Shaping a nanobody against a DUF4326 protein

The surface this nanobody covers is mostly helical, with arginines and acidic residues set among hydrophobic side chains, and it extends onto a C-terminal tail. It belongs to a DUF4326 domain-containing protein from Phaeodactylibacter sp. All structures and binding changes here come from computer predictions, and none has been measured.

Target sequence: MPKRIHRKTRYTKLPEGAVLVTRGSRWGNPFRLVEHGGEYTREESIRLYREYIIKKIREEPERYDLSLLRGKDLACSCKLEELCHGDVLLELANGPAFA

Starting nanobody: QVQLQESGGGLVQAGGSLRLSCAASGRTSSIILMGWYRQAPGKERELVATIIGRHPPSYADSVRGRFTIARDNAKNTVYLQMNSLNPEDTAVYYCNALSFDRRRGRTYDYWGQGTQVTVSS

Structure prediction before any mutation:
Amino acid sequence: MPKRIHRKTRYTKLPEGAVLVTRGSRWGNPFRLVEHGGEYTREESIRLYREYIIKKIREEPERYDLSLLRGKDLACSCKLEELCHGDVLLELANGPAFA
Amino acid sequence: QVQLQESGGGLVQAGGSLRLSCAASGRTSSIILMGWYRQAPGKERELVATIIGRHPPSYADSVRGRFTIARDNAKNTVYLQMNSLNPEDTAVYYCNALSFDRRRGRTYDYWGQGTQVTVSS
């Protein structure tokens, strides 16, 4: 089952096939957290990211192609116990709507 | 490949409730997201609510606490329960499905025809 991976540092080796979804990637979350100098709580950031990424998938389907993520572990800087935009991506790429 | 059939719109007095339904048919196993949008006269279509997999539903700020999206997986149907309606909720409500075709590596949007909701003061 695809899962989130906590990337402790930028030098951490990732498992084969894992995809980075950090801020530098196309999948990054532009809604920065207050604790990182931004405007948003974690809950607000993830809610806004959800609307944002759905819009991106619709408007730029070749760039935001979910097949690039399906079946793959997703690496981000968030701790595994924290909510993260990576959880949204996991559900979009791998989760069924009517299961 | 996906058809959406909406029902449940109508005229209601302010403070009242309505329940919209959207039944999906066709390649429903490819659907990754269901949601509701609305468009009021003279305004752009806006997101009302979405449901993705097992994630908690998401709502527009203007409807949070009053509207609830839910699904019935056995019937491939999503519902929008609208409580405490006010005239500003008057709009055509559209069901939306986003599907992911793994063979083509593409997502496709599907829309219902819309159902009118009118809230009188």
């Amino acid at each position: 089952m695809p899962k989130r991976i906590h990337r402790k540092t930028r030098y951490t080796k990732l498992p084969e096939g894992a995809v980075l979804v950090t801020r530098g990637s196309r999948w990054g979350n532009p809604f920065r957290l207050v604790e990182h100098g931004g405007e948003y709580t974690r809950e607000e950031s993830i809610r806004l990211y959800r609307e944002y990424i759905i819009k991106k998938i619709r408007e730029e389907p070749e760039r935001y192609d979910l097949s690039l993520l399906r079946g793959k572990d997703l690496a981000c800087s968030c701790k595994l116990e924290e909510l993260c935009h990576g959880d949204v991506l996991l559900e979009l790429a791998n989760g069924p709507a009517f299961a | 490949q996906v058809q959406l059939q909406e029902s449940g719109g109508g005229l209601v007095q302010a403070g009242g409730s309505l329940r919209l339904s959207c039944a999906a048919s066709g390649r429903t196993s490819s659907i990754i997201l269901m949601g509701w949008y609305r468009q009021a006269p003279g305004k752009e279509r806006e997101l009302v609510a979405t449901i993705i997999g097992r994630h908690p539903p998401s709502y527009a700020d203007s409807v949070r606490g009053r509207f609830t999206i839910a699904r019935d997986n056995a019937k491939n149907t999503v519902y929008l329960q609208m409580n405490s309606l006010n005239p500003e909720d008057t709009a055509v409500y559209y069901c939306n499905a986003l599907s992911f075709d793994r063979r083509r590596g593409r997502t496709y949007d599907y829309w219902g025809q819309g159902t009118q909701v009118t809230v009188s003061s």

Numbering runs sequentially along each chain, with no antibody scheme. At the start, the binder's CDR2 loop lies against target Arg50 and Glu91, while CDR3 reaches target Ile57, Arg58, Leu66 and Arg70. CDR1 and nearby framework residues gather around Phe98 in the target's tail. Each round modifies the current lead, the best design so far.

Round 1. With F100V/R106S in CDR3, the design is predicted to bind worse. Binder Phe100 rests against target Leu66, Ser67 and Arg70, whereas valine only grazes Leu66. Position 106 has no stable contact either way, so the missing ring is the likelier cause, though it is not tested alone.

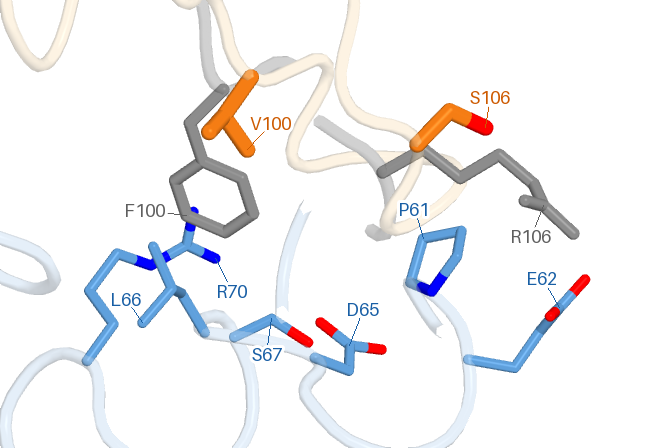
F100V/R106S near target Leu66, Ser67 and Arg70, with old side chains in gray, new ones in orange and target residues in blue. These views use one predicted model apiece and draw its polar contacts as dashes; the description keeps to bonds found in a majority of the models.

Round 2. T28W/L98V makes the modelled interface deteriorate sharply. Binder Thr28 in CDR1 lightly touches target Phe98, and binder Leu98 in CDR3 brushes target Ile57 and Arg58. The variant cannot be placed reliably on the target, so added bulk at one site and lost bulk at the other both remain suspects.

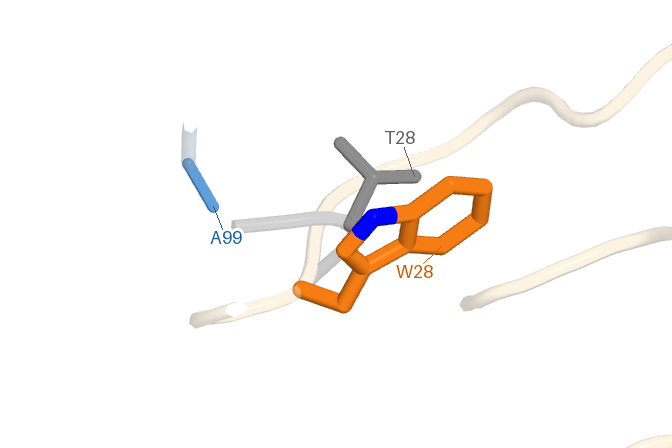
T28W beside target Ala99.

Round 3. The CDR2 pair G53D/S58E is predicted to bind far worse. Binder Gly53 sits close to target Glu91 and Pro96, and binder Ser58 lies against target Arg50. An aspartate next to Glu91 could bring crowding and charge repulsion, but the variant has no dependable structure to confirm this.

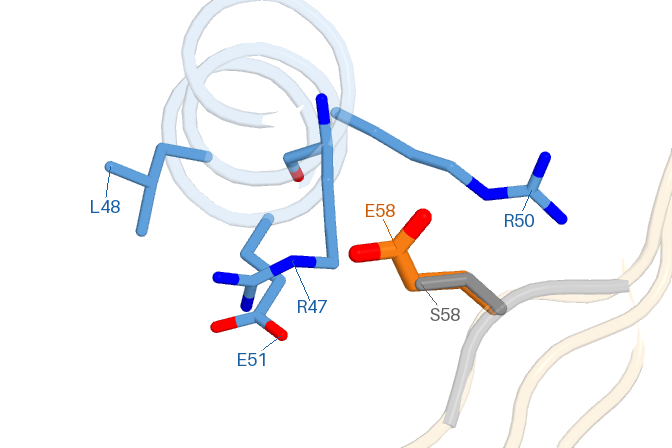
S58E near target Arg47, Arg50 and Glu51, with the variant laid onto the earlier design's pose.

Round 4. With I52Y/R106K, the modelled interface deteriorates greatly. Binder Ile52 in CDR2 nestles among target Arg50, Glu91 and Leu92, while binder Arg106 has no lasting partner. Tyrosine may be too large for the isoleucine's space, although the variant's placement is too uncertain to tell.

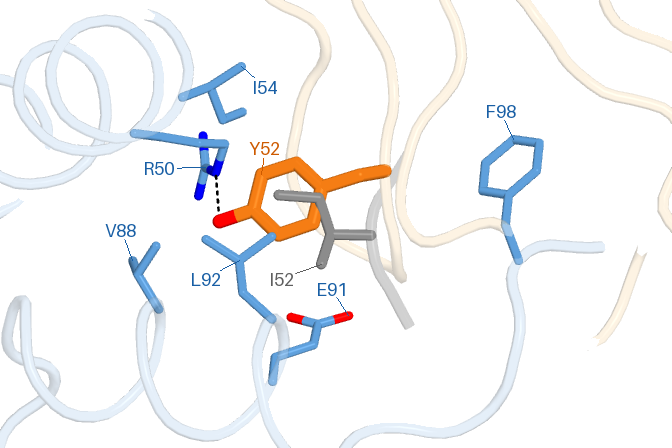
I52Y among target Arg50, Glu91 and Leu92.

Round 5. R54I/H55N in CDR2 gives much worse predicted binding. Binder Arg54 makes a backbone hydrogen bond to target Glu91, and binder His55 covers target Asp87, Val88 and Glu91 while bonding to the Asp87 backbone. The smaller asparagine may cover that patch poorly, but no convincing complex emerges, and either substitution could be responsible.

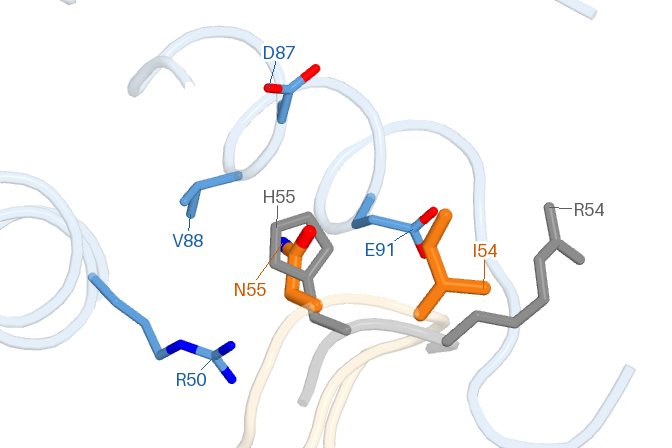
R54I/H55N beside target Asp87, Val88 and Glu91.

Round 6. R102E reverses a charge in CDR3, and the modelled interface improves. Binder Arg102 lies against target Arg70, putting positive charges side by side. Glutamate turns that likely repulsion into a salt bridge, which appears to outweigh a lost hydrogen bond between binder Asn73 and the target's tail. This variant becomes the current lead.

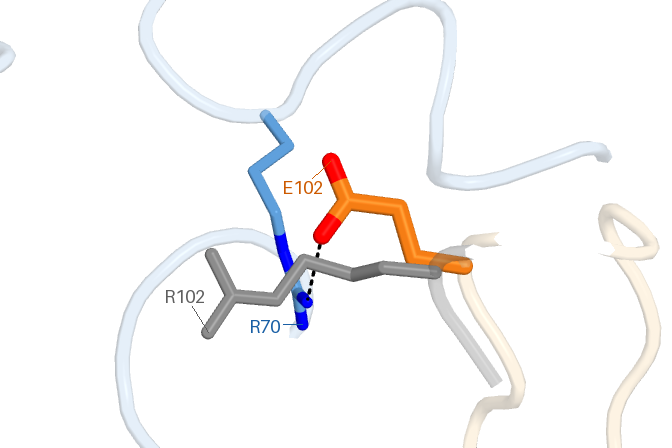
R102E next to target Arg70.

Round 7. L33S/G105S is predicted to bind worse than the current lead. Binder Leu33 in CDR1 makes hydrophobic contact with target Ile54, which the short, polar serine scarcely reaches. Position 105 in CDR3 stays at the fringe, near target Asp65. The lost hydrophobic contact is a plausible explanation, though both substitutions may contribute.

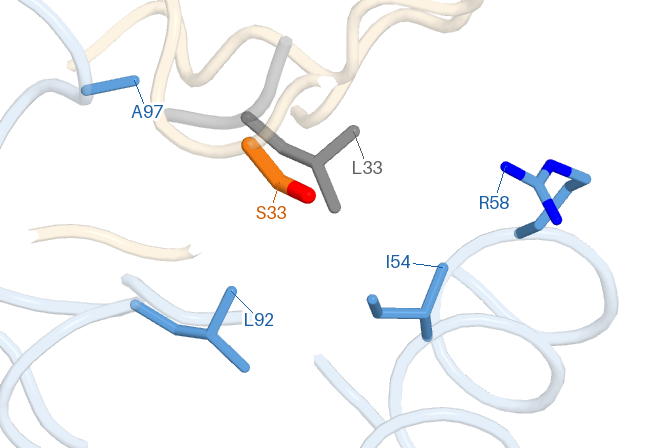
L33S near target Ile54, Leu92 and Ala97.

Round 8. I51Q leaves predicted binding about the same. Isoleucine and glutamine at this CDR2 position both just skim target Arg50, so the change in polarity seems to have little to act on. The substitution is not carried forward.

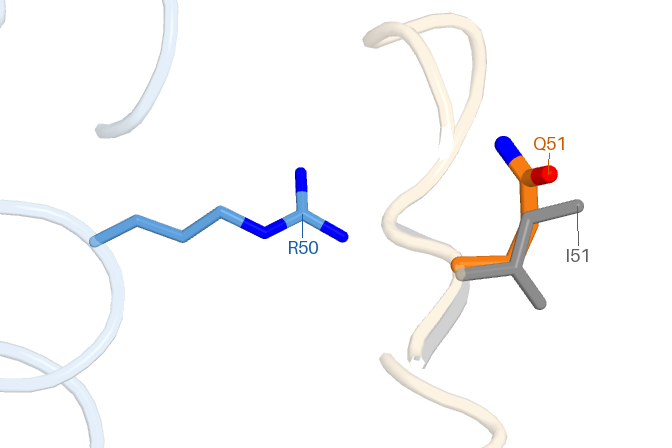
I51Q near target Arg50.

Round 9. After I32F/G105N, the modelled interface deteriorates severely. Binder Ile32 in CDR1 has glancing contacts with target Leu66, Arg70, Leu92, Gly95 and Ala97, so it may be too hemmed in to become a phenylalanine. Replacing binder Gly105 could also restrict CDR3. The variant yields no trustworthy pose to check either idea.

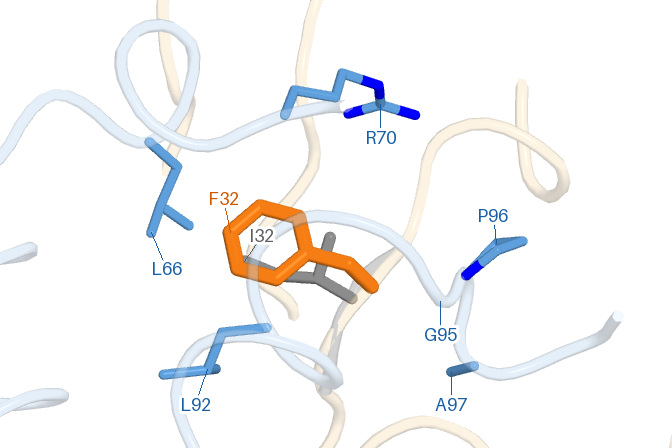
I32F among target Leu66, Arg70, Leu92 and Ala97.

Round 10. L33M/L98F is predicted to bind better. Binder Met33 keeps leucine's contact with target Ile54. At binder position 98, leucine leans on target Arg58, while phenylalanine spreads across Ile54 and Ile57 as well, suggesting fuller coverage of this helix's hydrophobic face. Binder Asn73 regains its bond to the tail, although binder Ile31 loses a backbone hydrogen bond to target Ala97. Both substitutions join the current lead.

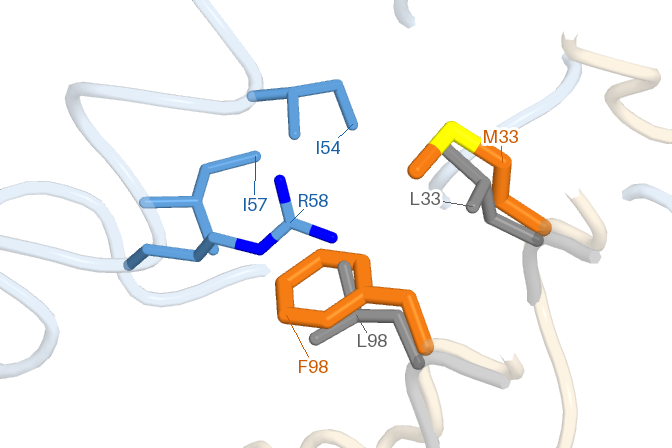
L33M/L98F beside target Ile54, Ile57 and Arg58.

Round 11. With I51W/P56D in CDR2, the modelled interface deteriorates. The tryptophan reaches target Ala97 and Phe98, and the aspartate preserves proline's backbone hydrogen bond to target Arg50. Elsewhere, contacts are both gained and lost, including a broken bond from binder His55 to target Arg50. They offer no clear explanation, though losing proline's rigidity might matter.

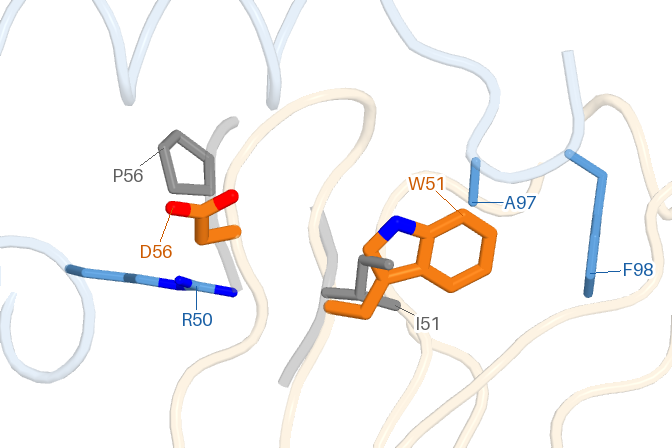
I51W/P56D with target Arg50, Ala97 and Phe98.

Round 12. E102R restores the original arginine, and the design is predicted to bind worse. The salt bridge to target Arg70 gives way to neighbouring positive charges again. This mirrors round 6 and supports charge pairing as the reason to keep binder Glu102.

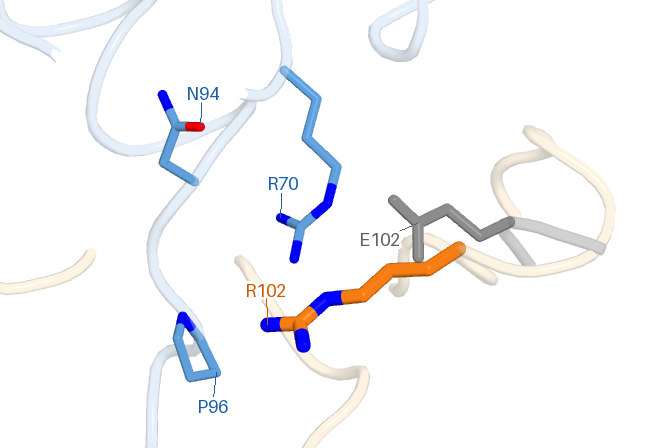
E102R near target Arg70, Asn94 and Pro96.

Round 13. I52L/H55L puts leucines into CDR2, and the modelled interface improves. Binder Leu52 retains the contacts with target Arg50, Glu91 and Leu92. Binder Leu55 gives up histidine's hydrogen bond to target Arg50 but still covers Asp87, Val88 and Glu91, whose nonpolar portions may suit it. In CDR1, Ile31 recovers its backbone bond to target Ala97, and Ile32 settles against target Leu92. The pair enters the current lead, with the share of each unknown.

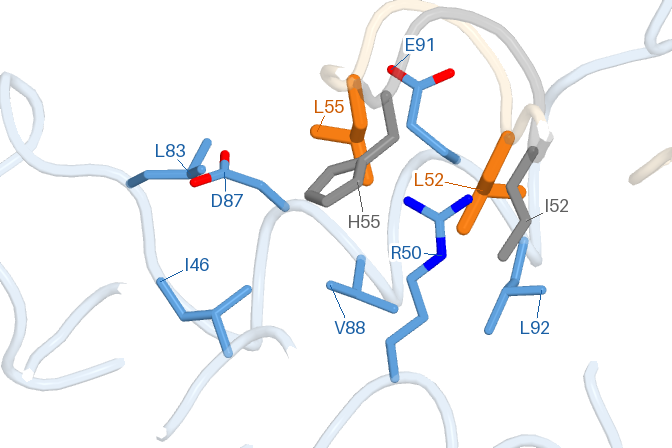
I52L/H55L among target Arg50, Asp87, Val88, Glu91 and Leu92.

Round 14. Predicted binding worsens with G105L/T107S in CDR3. Binder Thr107 sits against target Ile57, and serine, lacking its methyl group, hardly touches it. Leucine at 105 remains as peripheral to target Asp65 and Ser67 as glycine is. Binder Ile31 also lets go of target Ala97, so the cost may have several sources.

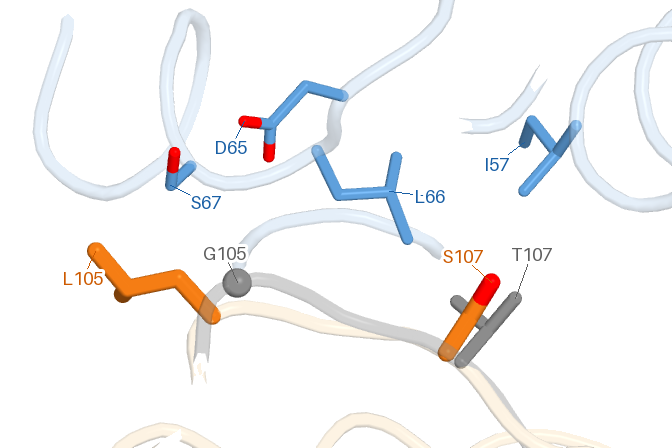
G105L/T107S near target Ile57, Asp65 and Ser67.

Round 15. The reversion M33L leaves the modelled interface about as good as before. Either side chain contacts target Ile54, which suggests that L98F supplies most of the gain in round 10. The current lead keeps Met33.

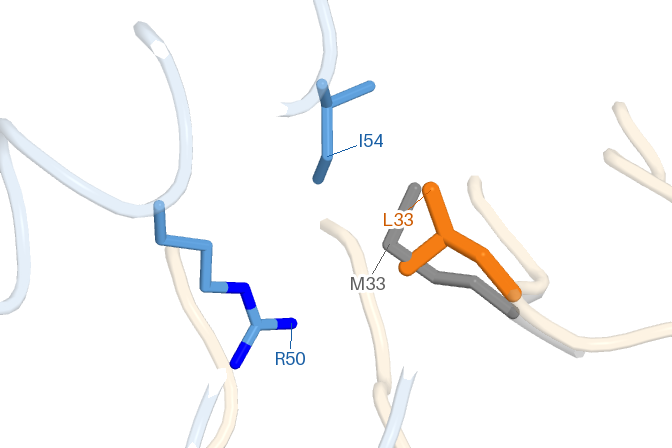
M33L beside target Arg50 and Ile54.

Round 16. S29G/G53D is predicted to bind worse. Position 29 in CDR1 only brushes the tail in either form. Binder Asp53 gains a backbone hydrogen bond to target Glu91 and contact with Pro96, but brings its negative charge close to that same glutamate. Binder Leu52 also loses target Leu92, and binder Ile31 loses target Ala97. Repulsion would fit round 3 too, although G53D has a companion substitution both times.

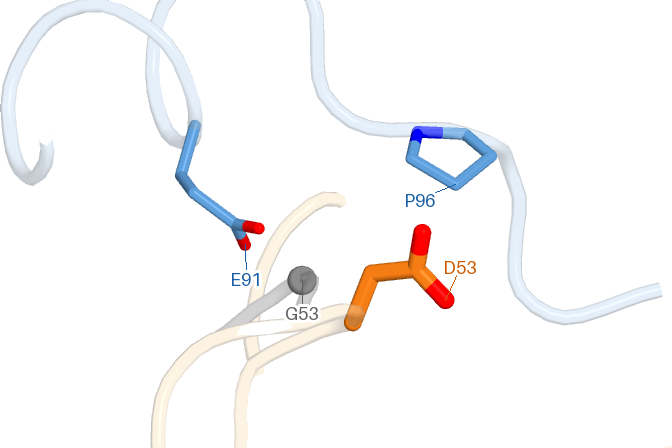
G53D next to target Glu91 and Pro96.

Round 17. I31W in CDR1 causes the modelled interface to deteriorate. Binder Ile31 rests on target Ala97, and their backbones share a hydrogen bond. Tryptophan contacts target Phe98 instead, the binder shifts, and its Met34, Asn73 and Asn76 all lose hold of that phenylalanine. The bulky ring seems to unseat the tail, at a cost that new polar contacts elsewhere do not repay.

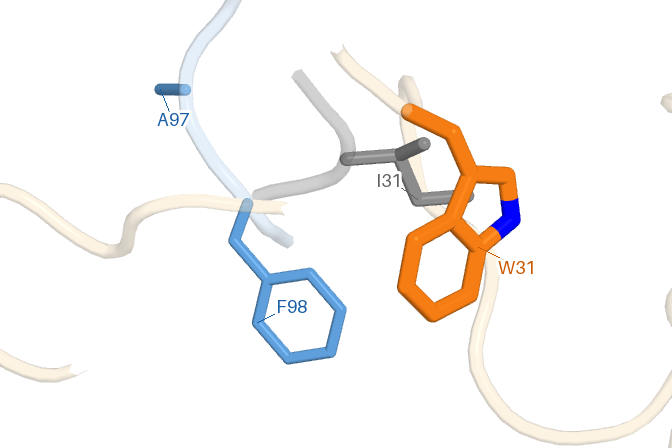
I31W beside target Ala97 and Phe98.

Round 18. With S29N/F100I, the design is predicted to bind worse. Binder position 29 stays in faint contact with target Pro96. Isoleucine at 100 holds on to target Leu66 but loses Ser67 and Arg70. As in round 1, a smaller branched side chain seems unable to span the phenylalanine's patch, though neither round isolates the effect.

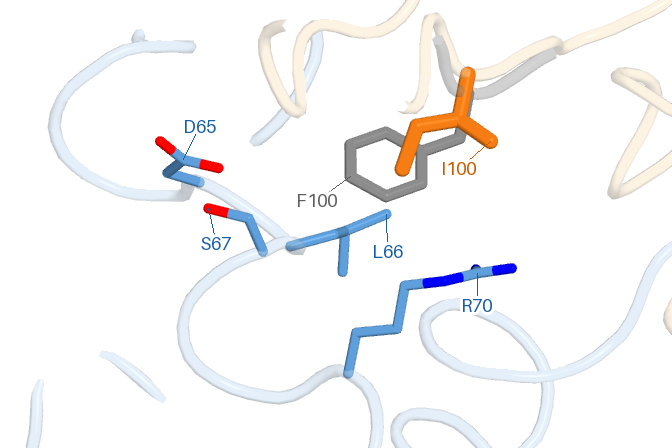
F100I near target Leu66, Ser67 and Arg70.

The best design overall comes from round 13. It carries L33M/I52L/H55L/L98F/R102E, has a confidently modelled interface, and is predicted to bind far better than the starting nanobody.

Final sequence: QVQLQESGGGLVQAGGSLRLSCAASGRTSSIIMMGWYRQAPGKERELVATILGRLPPSYADSVRGRFTIARDNAKNTVYLQMNSLNPEDTAVYYCNAFSFDERRGRTYDYWGQGTQVTVSS

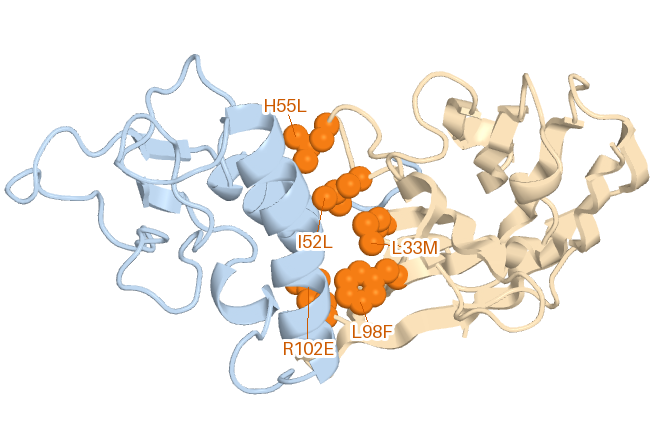
The whole final complex, with the target in pale blue, the binder in pale orange and side chains that differ from the start as orange spheres.

What does this target want from a binder? In CDR3, the predictions most clearly favor a negative charge at position 102, opposite target Arg70. They also favor phenylalanine at binder 98, across target Ile54, Ile57 and Arg58, and at binder 100, across target Leu66, Ser67 and Arg70. Alongside these, binder Thr107 meets target Ile57, and binder Asp109, which no round changes, forms a salt bridge with target Arg58.

In the other loops, the predictions favor medium-sized hydrophobic side chains. Leucines at binder 52 and 55 together suit the helix bearing target Val88, Glu91 and Leu92, and either methionine or leucine at binder 33 suits target Ile54. The tail is held by binder Ile31 at target Ala97, and by binder Met34, Asn73, Asn76 and Val78 around target Phe98.

The predictions argue directly against arginine at binder 102 and tryptophan at 31. With less certainty, because the evidence comes from paired substitutions, they also discourage aromatic rings at binder 32 and 52, aspartate at 53, replacing Gly105, and shrinking the side chains at 33, 98, 100 or 107.